# Substitutions in an antibody Fv modelled against Cas2

The starting design was an antibody Fv placed on a helical face and adjoining loop of the CRISPR-associated endoribonuclease Cas2 from Candidatus Accumulibacter.

Target sequence: MSDAARTLFLVCYDVCDNKLRRRVQKYLMAYRVGGQKSFFECWLTAAELREVRRTLADLLDPSEDRAHVFQLDPRMRRDMLGRATEPVTDVFLIV

Starting Fv: VH: QVQLVQSGAEVKKPGASVKVSCKAFGYTFSSDAIHWVRQAPGQGLEWVGWIHMRVGFTNYAQKFQGRVTMTRDTSISTAYMELSRLRSDDTAVYYCARRGDDYPALDIWGQGTMVTVSS VL: DIQMTQSPSSVSASVGDRVTIACRASESIRSYLNWYQQRPGKAPQLLIYAASNLHSGVPSRFSGSGSGTDFTLTINSLQPEDFATYYCQQVYTRHITFGGGTKLEIK

Backbone model:
Amino acid sequence: MSDAARTLFLVCYDVCDNKLRRRVQKYLMAYRVGGQKSFFECWLTAAELREVRRTLADLLDPSEDRAHVFQLDPRMRRDMLGRATEPVTDVFLIV
Amino acid sequence: QVQLVQSGAEVKKPGASVKVSCKAFGYTFSSDAIHWVRQAPGQGLEWVGWIHMRVGFTNYAQKFQGRVTMTRDTSISTAYMELSRLRSDDTAVYYCARRGDDYPALDIWGQGTMVTVSS
Amino acid sequence: DIQMTQSPSSVSASVGDRVTIACRASESIRSYLNWYQQRPGKAPQLLIYAASNLHSGVPSRFSGSGSGTDFTLTINSLQPEDFATYYCQQVYTRHITFGGGTKLEIK
């Protein structure tokens, strides 16, 4: 069996209902390695990505909510301004 | 081979509660939404609400808010719907149905559970 | 809540006929509309999702069209097994609603 590779994804969400938004955030915390109020950086295998996409599709209300999921290129340039910090991925590699 | 199998028919008196179960076979519930839909005799389909099996988030039709509770036990792949303070107009067949993978459509339905409320 | 109105409430037709069933939403639901078939004594079955996509295993004589508020289900060349009740369902908002149903009877 091949080991499952993880890559970094930017999960941007705009959830209108406060209770649902908190539940979405709580769900994504299992994968979160960075981010801000407006997005999470998630460290995902291909299988976890499919599950995250399905879960968000289940939870979000098409009439008022939205989400975008972007795969981040490991060679991308990252600028961190103000209180922004780099994502922490080494914890997931231990697990 | 994906199936949803519901608990058997129930007869209840007004004011009682009923708890209907919906067990999944052939797949894991952990990432699926389970909807509950009822149909009174000779009537149309009425959405009751849904529960997300992995996250536990619930959403209920306004008509049932305060009287319905949906729960799940992921270890046995089972969803539950409990309806309290039963009235005679709650007499219906109660279906569970799963939401499909990429689109919000109910692609697998249980066989239905008849709940009869009579004095 | 978004109200879904189906018409007609019932229709009589013969094997081989073409039948069209309408569903109207009280406000735009874009294409977030599904169609279900329910035979007597059975659970509903998904026919069409997202207004126009046939669910796996559904015969090509079924088709769906529409967007916004006005939707149709068309059955070309009716077969004996098509005599059932048909429901539309909006999934645009979290408070999901069904149409009242259209019963298709053999003439």

None of these binders was made or assayed, so every structure and binding effect is a prediction. H: and L: mark the binder's heavy and light chains, unprefixed residues are the target's, and numbering is sequential along each chain.

CDR-H2 lay across the helices, with H:H52 against T55, D58 and L59, H:V55 against R23 and Y27, and H:F57 against K19, L20, R23 and L59. Salt bridges joined H:D32 and H:D101 to target R54, H:R54 to E51, and H:R99 to D58. The light chain covered the loop, with L:Y32 and L:Y92 on P62 and L:R94 facing D61, E64 and D65.

## Round 1: V to G at position H:55, R to W at position L:94

Compared with the parent, here the starting design, this pair was predicted to reduce affinity sharply. The variant could not be placed reliably. Glycine removed the side chain resting on R23 and Y27, and tryptophan removed the charge paired with D61, E64 and D65. Either loss could have been responsible.

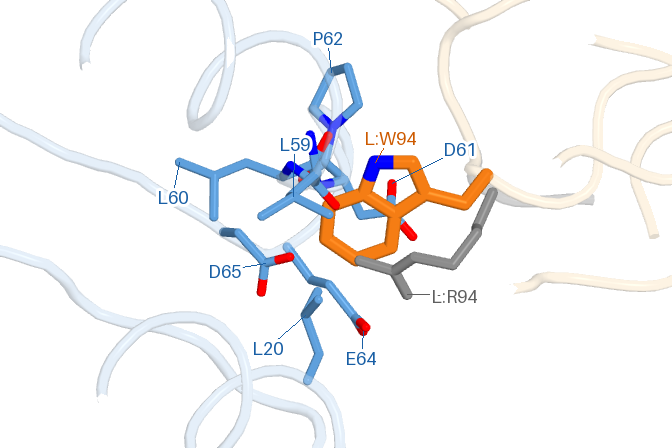
R to W at position L:94, overlaid on the parent's pose near D61, E64 and D65, with the old side chain gray, the new one orange and target residues blue. The close-ups each come from a single predicted structure, whose polar contacts are dashed; the description keeps to bonds found in a majority of the models.

## Round 2: D to E at position H:101, R to M at position L:94

This variant was set against the parent, and its computed binding was inferior. Its position on Cas2 was uncertain. Glutamate lengthened the side chain that had paired with target R54, while methionine could form no salt bridges to the acidic loop, but their effects could not be separated.

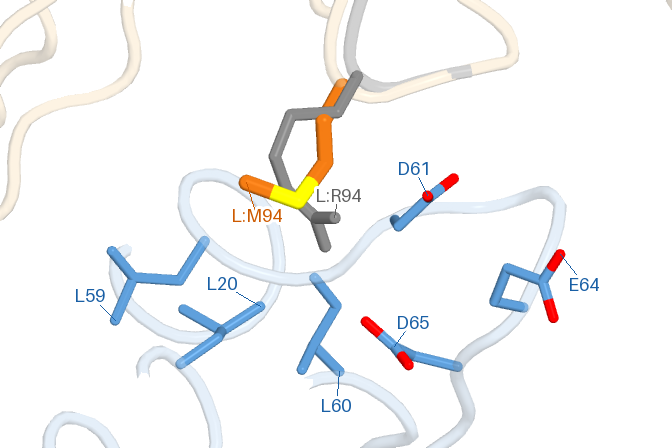
R to M at position L:94, near D61, E64 and D65.

## Round 3: A to L at position H:33, V to T at position L:91

This variant was predicted to bind better and became the parent. H:L33 lay against D58 as alanine had, perhaps filling the space more fully, and H:D32 lost its salt bridge to target R54. L:T91, like the valine, only grazed P62. Some CDR-H2 packing on T55 and L59 also disappeared, so the contacts did not readily explain the gain, and neither substitution could be credited alone.

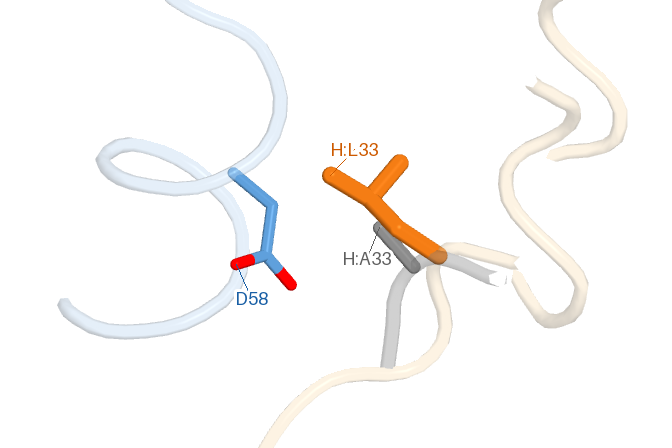
A to L at position H:33, beside D58.

## Round 4: S to I at position H:30

Isoleucine here was predicted to lower affinity far below the parent's. The backbone hydrogen bond to target R54 survived, but H:H52 lost its hold on D58 and H:V55 its hydrogen bond to R23. The bulky, branched side chain may have disturbed neighbouring CDR-H2, at a cost that new packing by H:F57 and H:R99 did not repay.

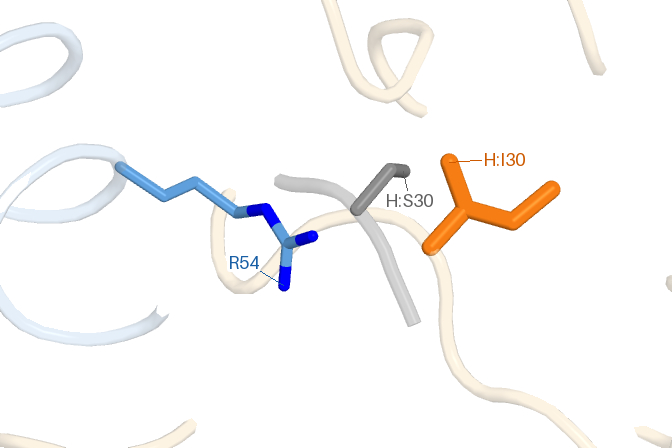
S to I at position H:30, beside target R54.

## Round 5: S to Q at position H:30, L to R at position H:33

Set against the parent, this variant showed weaker predicted binding. H:Q30 lost the backbone hydrogen bond to target R54 and found no lasting replacement. H:R33 stayed against D58 and added a hydrogen bond to its backbone, but formed no salt bridge. Placing a positive charge beside an acid had not been enough to pair them.

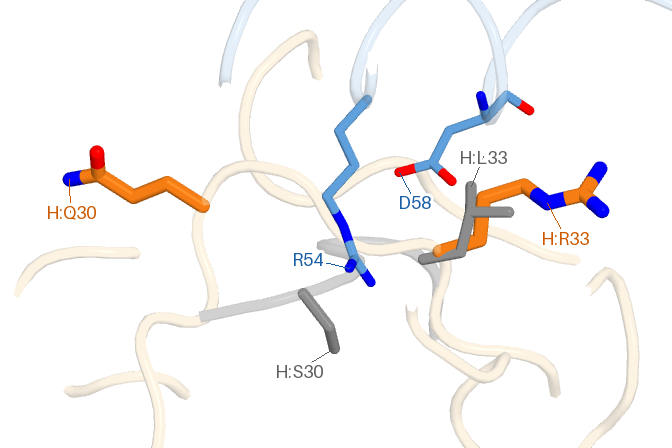
S to Q at position H:30 and L to R at position H:33, with target R54 and D58.

## Round 6: S to D at position H:30, L to Y at position H:33

This variant bound far worse in the prediction. No dependable pose emerged to show what became of the contacts with target R54 and D58. Aspartate may have brought negative charge too near D58, or tyrosine may have been too large for the leucine's place.

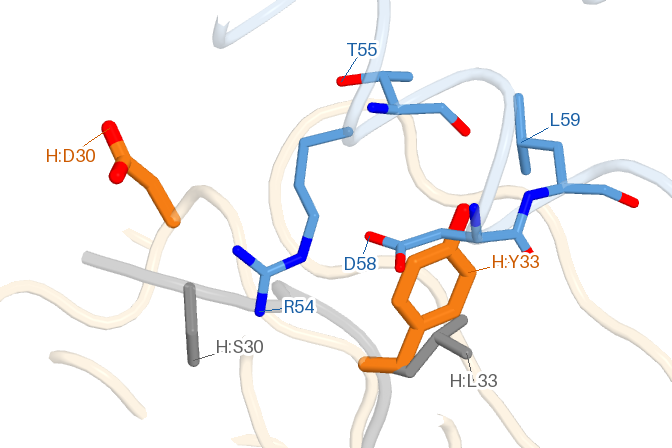
S to D at position H:30 and L to Y at position H:33, overlaid on the parent's pose near target R54 and D58.

## Round 7: R to M at position L:94

This substitution alone, compared with the parent, was predicted to reduce affinity greatly. Methionine lay against L59, L60 and D61, but the salt bridges and the backbone hydrogen bond to D61 were gone. The Fv shifted, and CDR-H2 lost contacts with L59 and R23, suggesting that the arginine had helped position the whole binder.

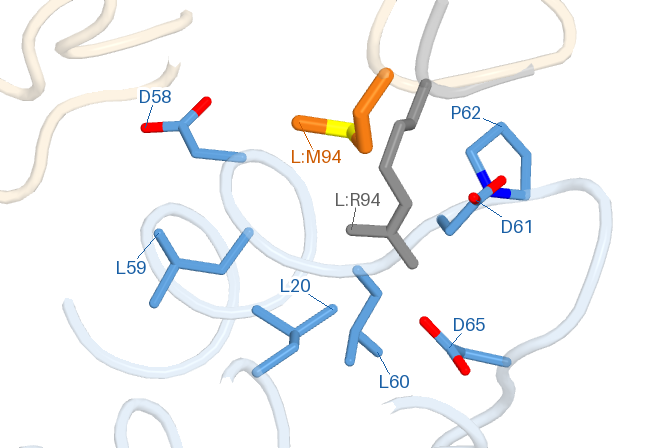
R to M at position L:94, with L59, L60, D61 and D65.

## Round 8: R to N at position H:54

The asparagine variant was weighed against the parent, and its computed binding was about the same, so the parent stayed. H:R54 had rested on E51 and formed a salt bridge with it, whereas asparagine only brushed Y27. That bridge apparently contributed little, as often happens when pairing charges barely repays the cost of taking them out of water.

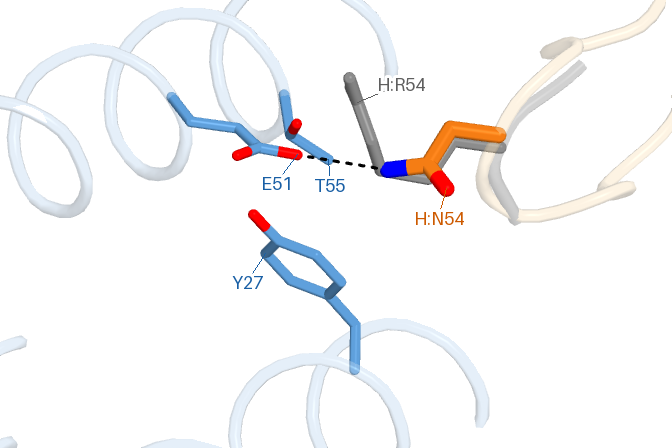
R to N at position H:54, near Y27, E51 and T55.

## Round 9: L to Y at position H:33

The tyrosine variant was predicted to bind much worse than the parent. It had no trustworthy pose, but a rigid ring plausibly could not fit where leucine met D58. This substitution could therefore have accounted for round 6, leaving the effect of aspartate at H:30 unknown.

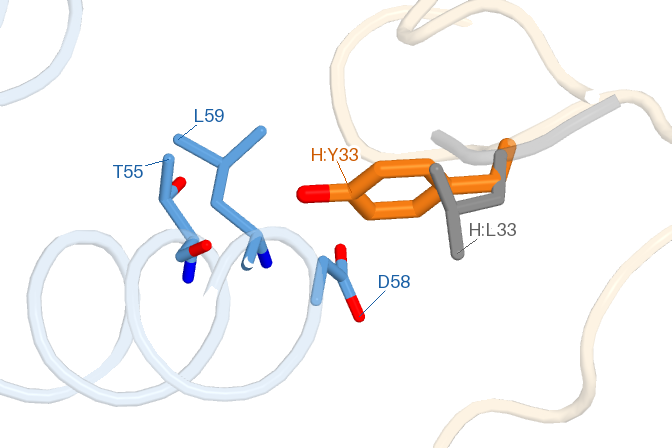
L to Y at position H:33, overlaid on the parent's pose near T55, D58 and L59.

## Round 10: L to R at position H:33, G to D at position H:100

Relative to the parent, these substitutions were predicted to weaken affinity severely. The model did not settle on a placement. H:G100 had only skimmed target R54, and aspartate there may have crowded the interface or restricted the shape of CDR-H3. Arginine at H:33 was never tried alone, so its share remained unclear.

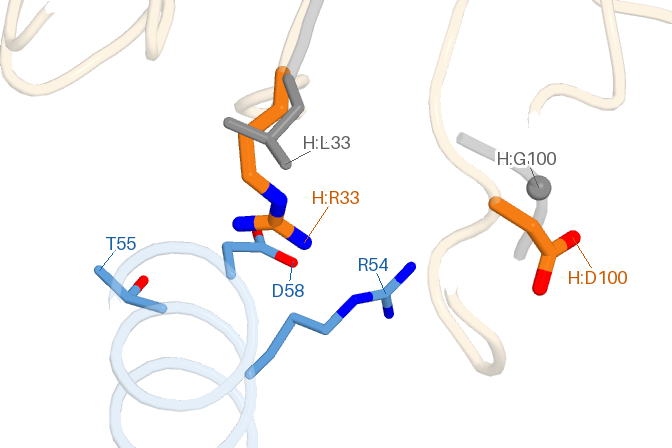
L to R at position H:33 and G to D at position H:100, overlaid on the parent's pose near target R54, T55 and D58.

## Round 11: F to S at position H:29

Set against the parent, the serine variant had superior predicted binding and was carried forward. Phenylalanine had made no consistent target contact, whereas H:S29 hydrogen-bonded through its backbone to target R54. H:D32 regained its salt bridge to that arginine and added a backbone hydrogen bond to D58. H:F57 returned to L59, although H:R99 lost its bridge to D58. Removing the ring probably let CDR-H1 settle differently against the helix.

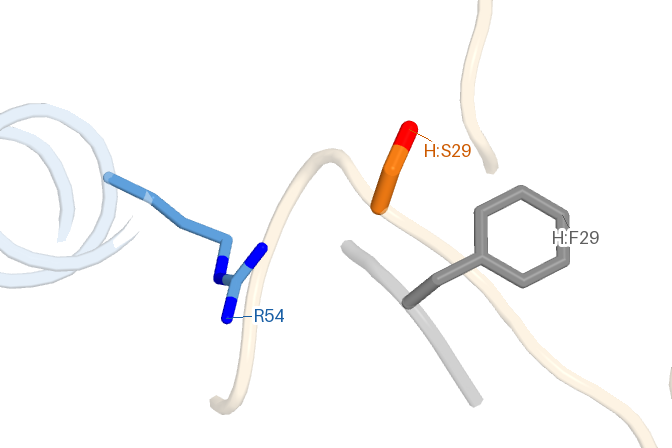
F to S at position H:29, beside target R54.

## Round 12: R to N at position L:94

The asparagine variant bound worse than the new parent in the model. It still touched D61 but lost the backbone hydrogen bond. H:V55 left R23 and H:F57 left K19, while H:T58 gained a backbone hydrogen bond to R23. L:R94 showed no salt bridges in this parent, so its reach and shape may have mattered alongside its charge.

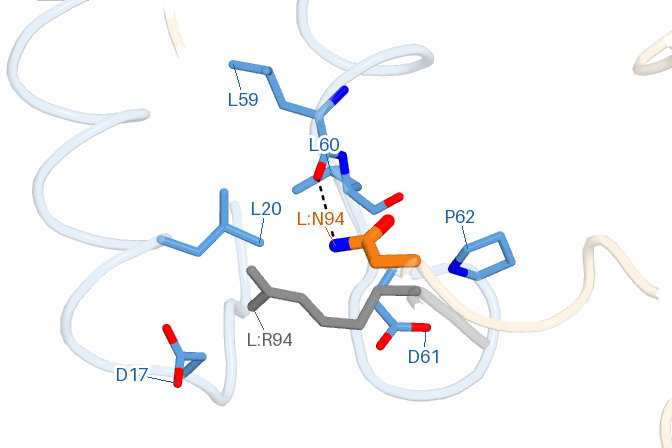
R to N at position L:94, near L60, D61 and P62.

## Round 13: R to Y at position L:94

Tyrosine, compared with the parent's arginine, was predicted to reduce affinity steeply. Without a reliable pose, its contacts could not be read. A neutral ring was presumably a poor substitute for a flexible, positive side chain beside D61.

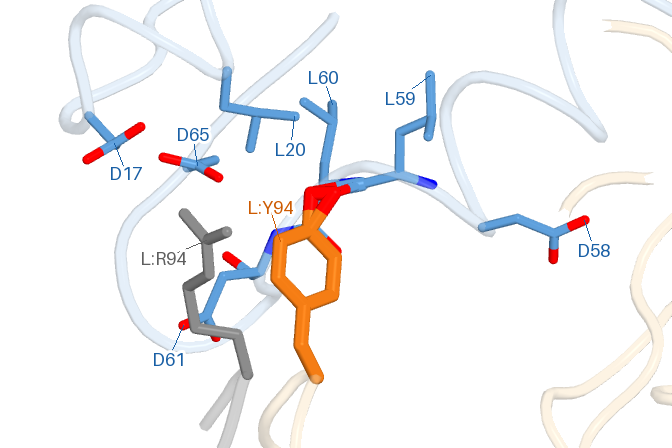
R to Y at position L:94, with L59, L60, D61 and D65.

## Round 14: S to T at position H:30, H to L at position H:52

This variant was set against the parent, and its computed binding was far inferior. Its placement was unresolved. H:S30 had by now only grazed the target, while H:H52 had nestled against T55, D58 and L59 and hydrogen-bonded to D58. Leucine's side chain could not make that bond, which made it a suspect, but round 4 had shown that a branched residue at H:30 could also be costly.

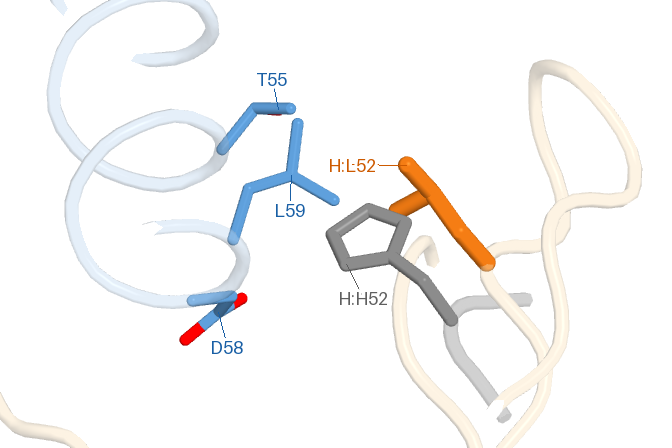
H to L at position H:52, with T55, D58 and L59.

## Round 15: S to A at position H:31, D to N at position H:32

This variant was predicted to bind worse than the parent. Alanine gave up the serine's hydrogen bond to D58. Asparagine kept only glancing contacts, losing the salt bridge to target R54 and the backbone hydrogen bond to D58. Removing a negative charge near D58 and restoring the H:R99 bridge apparently did not compensate.

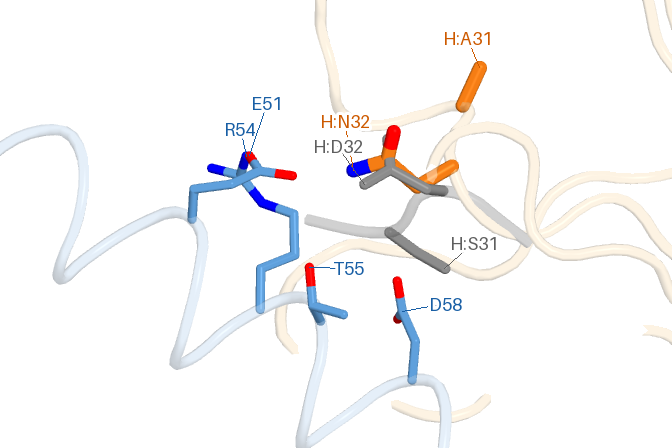
S to A at position H:31 and D to N at position H:32, near target E51, R54 and D58.

## Round 16: R to K at position H:54

Lysine was predicted to roughly preserve the parent's affinity and was not carried forward. It kept the packing and salt bridge with E51, and likewise sat near the positive charge of target R54. A new hydrogen bond from H:Y27 to target R54 brought no evident benefit.

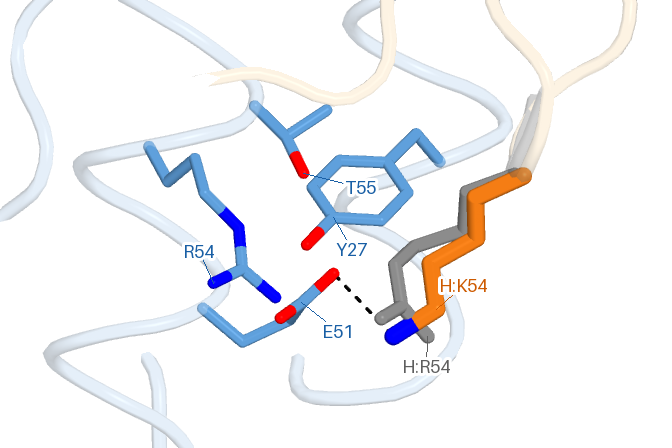
R to K at position H:54, near target Y27, E51 and R54.

## What the predictions favored

The best design was the round 11 variant, carrying F to S at position H:29, A to L at position H:33 and V to T at position L:91. Its predicted binding was far better than the starting design's, with moderate confidence in the modelled interface.

Final Fv: VH: QVQLVQSGAEVKKPGASVKVSCKAFGYTSSSDLIHWVRQAPGQGLEWVGWIHMRVGFTNYAQKFQGRVTMTRDTSISTAYMELSRLRSDDTAVYYCARRGDDYPALDIWGQGTMVTVSS VL: DIQMTQSPSSVSASVGDRVTIACRASESIRSYLNWYQQRPGKAPQLLIYAASNLHSGVPSRFSGSGSGTDFTLTINSLQPEDFATYYCQQTYTRHITFGGGTKLEIK

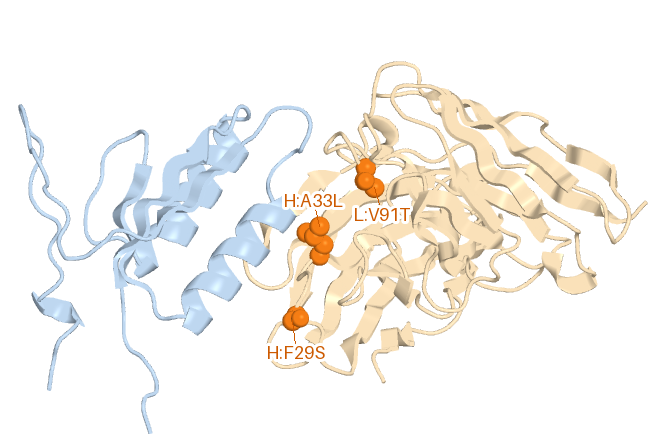
The whole final complex, with Cas2 pale blue, the Fv pale orange and side chains that differ from the start as orange spheres.

Around target R54 and D58, the predictions favored a compact, mostly polar CDR-H1: serines at H:29 to H:31, aspartate at H:32 and leucine at H:33, with histidine at H:52 bonding to D58. The support for H:S31, H:D32 and H:H52 came only from paired substitutions. At the acidic loop around D61, arginine at L:94 outperformed every replacement tried.

H:W50, H:V55 and H:F57 supplied nonpolar packing across L59, L20, R23 and Y27, while L:Y32 and L:Y92 covered P62, although none was varied alone. H:54 was more forgiving, accepting lysine or asparagine with little predicted change.

The predictions disfavored isoleucine at H:30, tyrosine at H:33 and neutral residues at L:94. Overall, they favored side chains modest enough to preserve the hydrogen bonds along the helix, with a long, positive one facing the loop.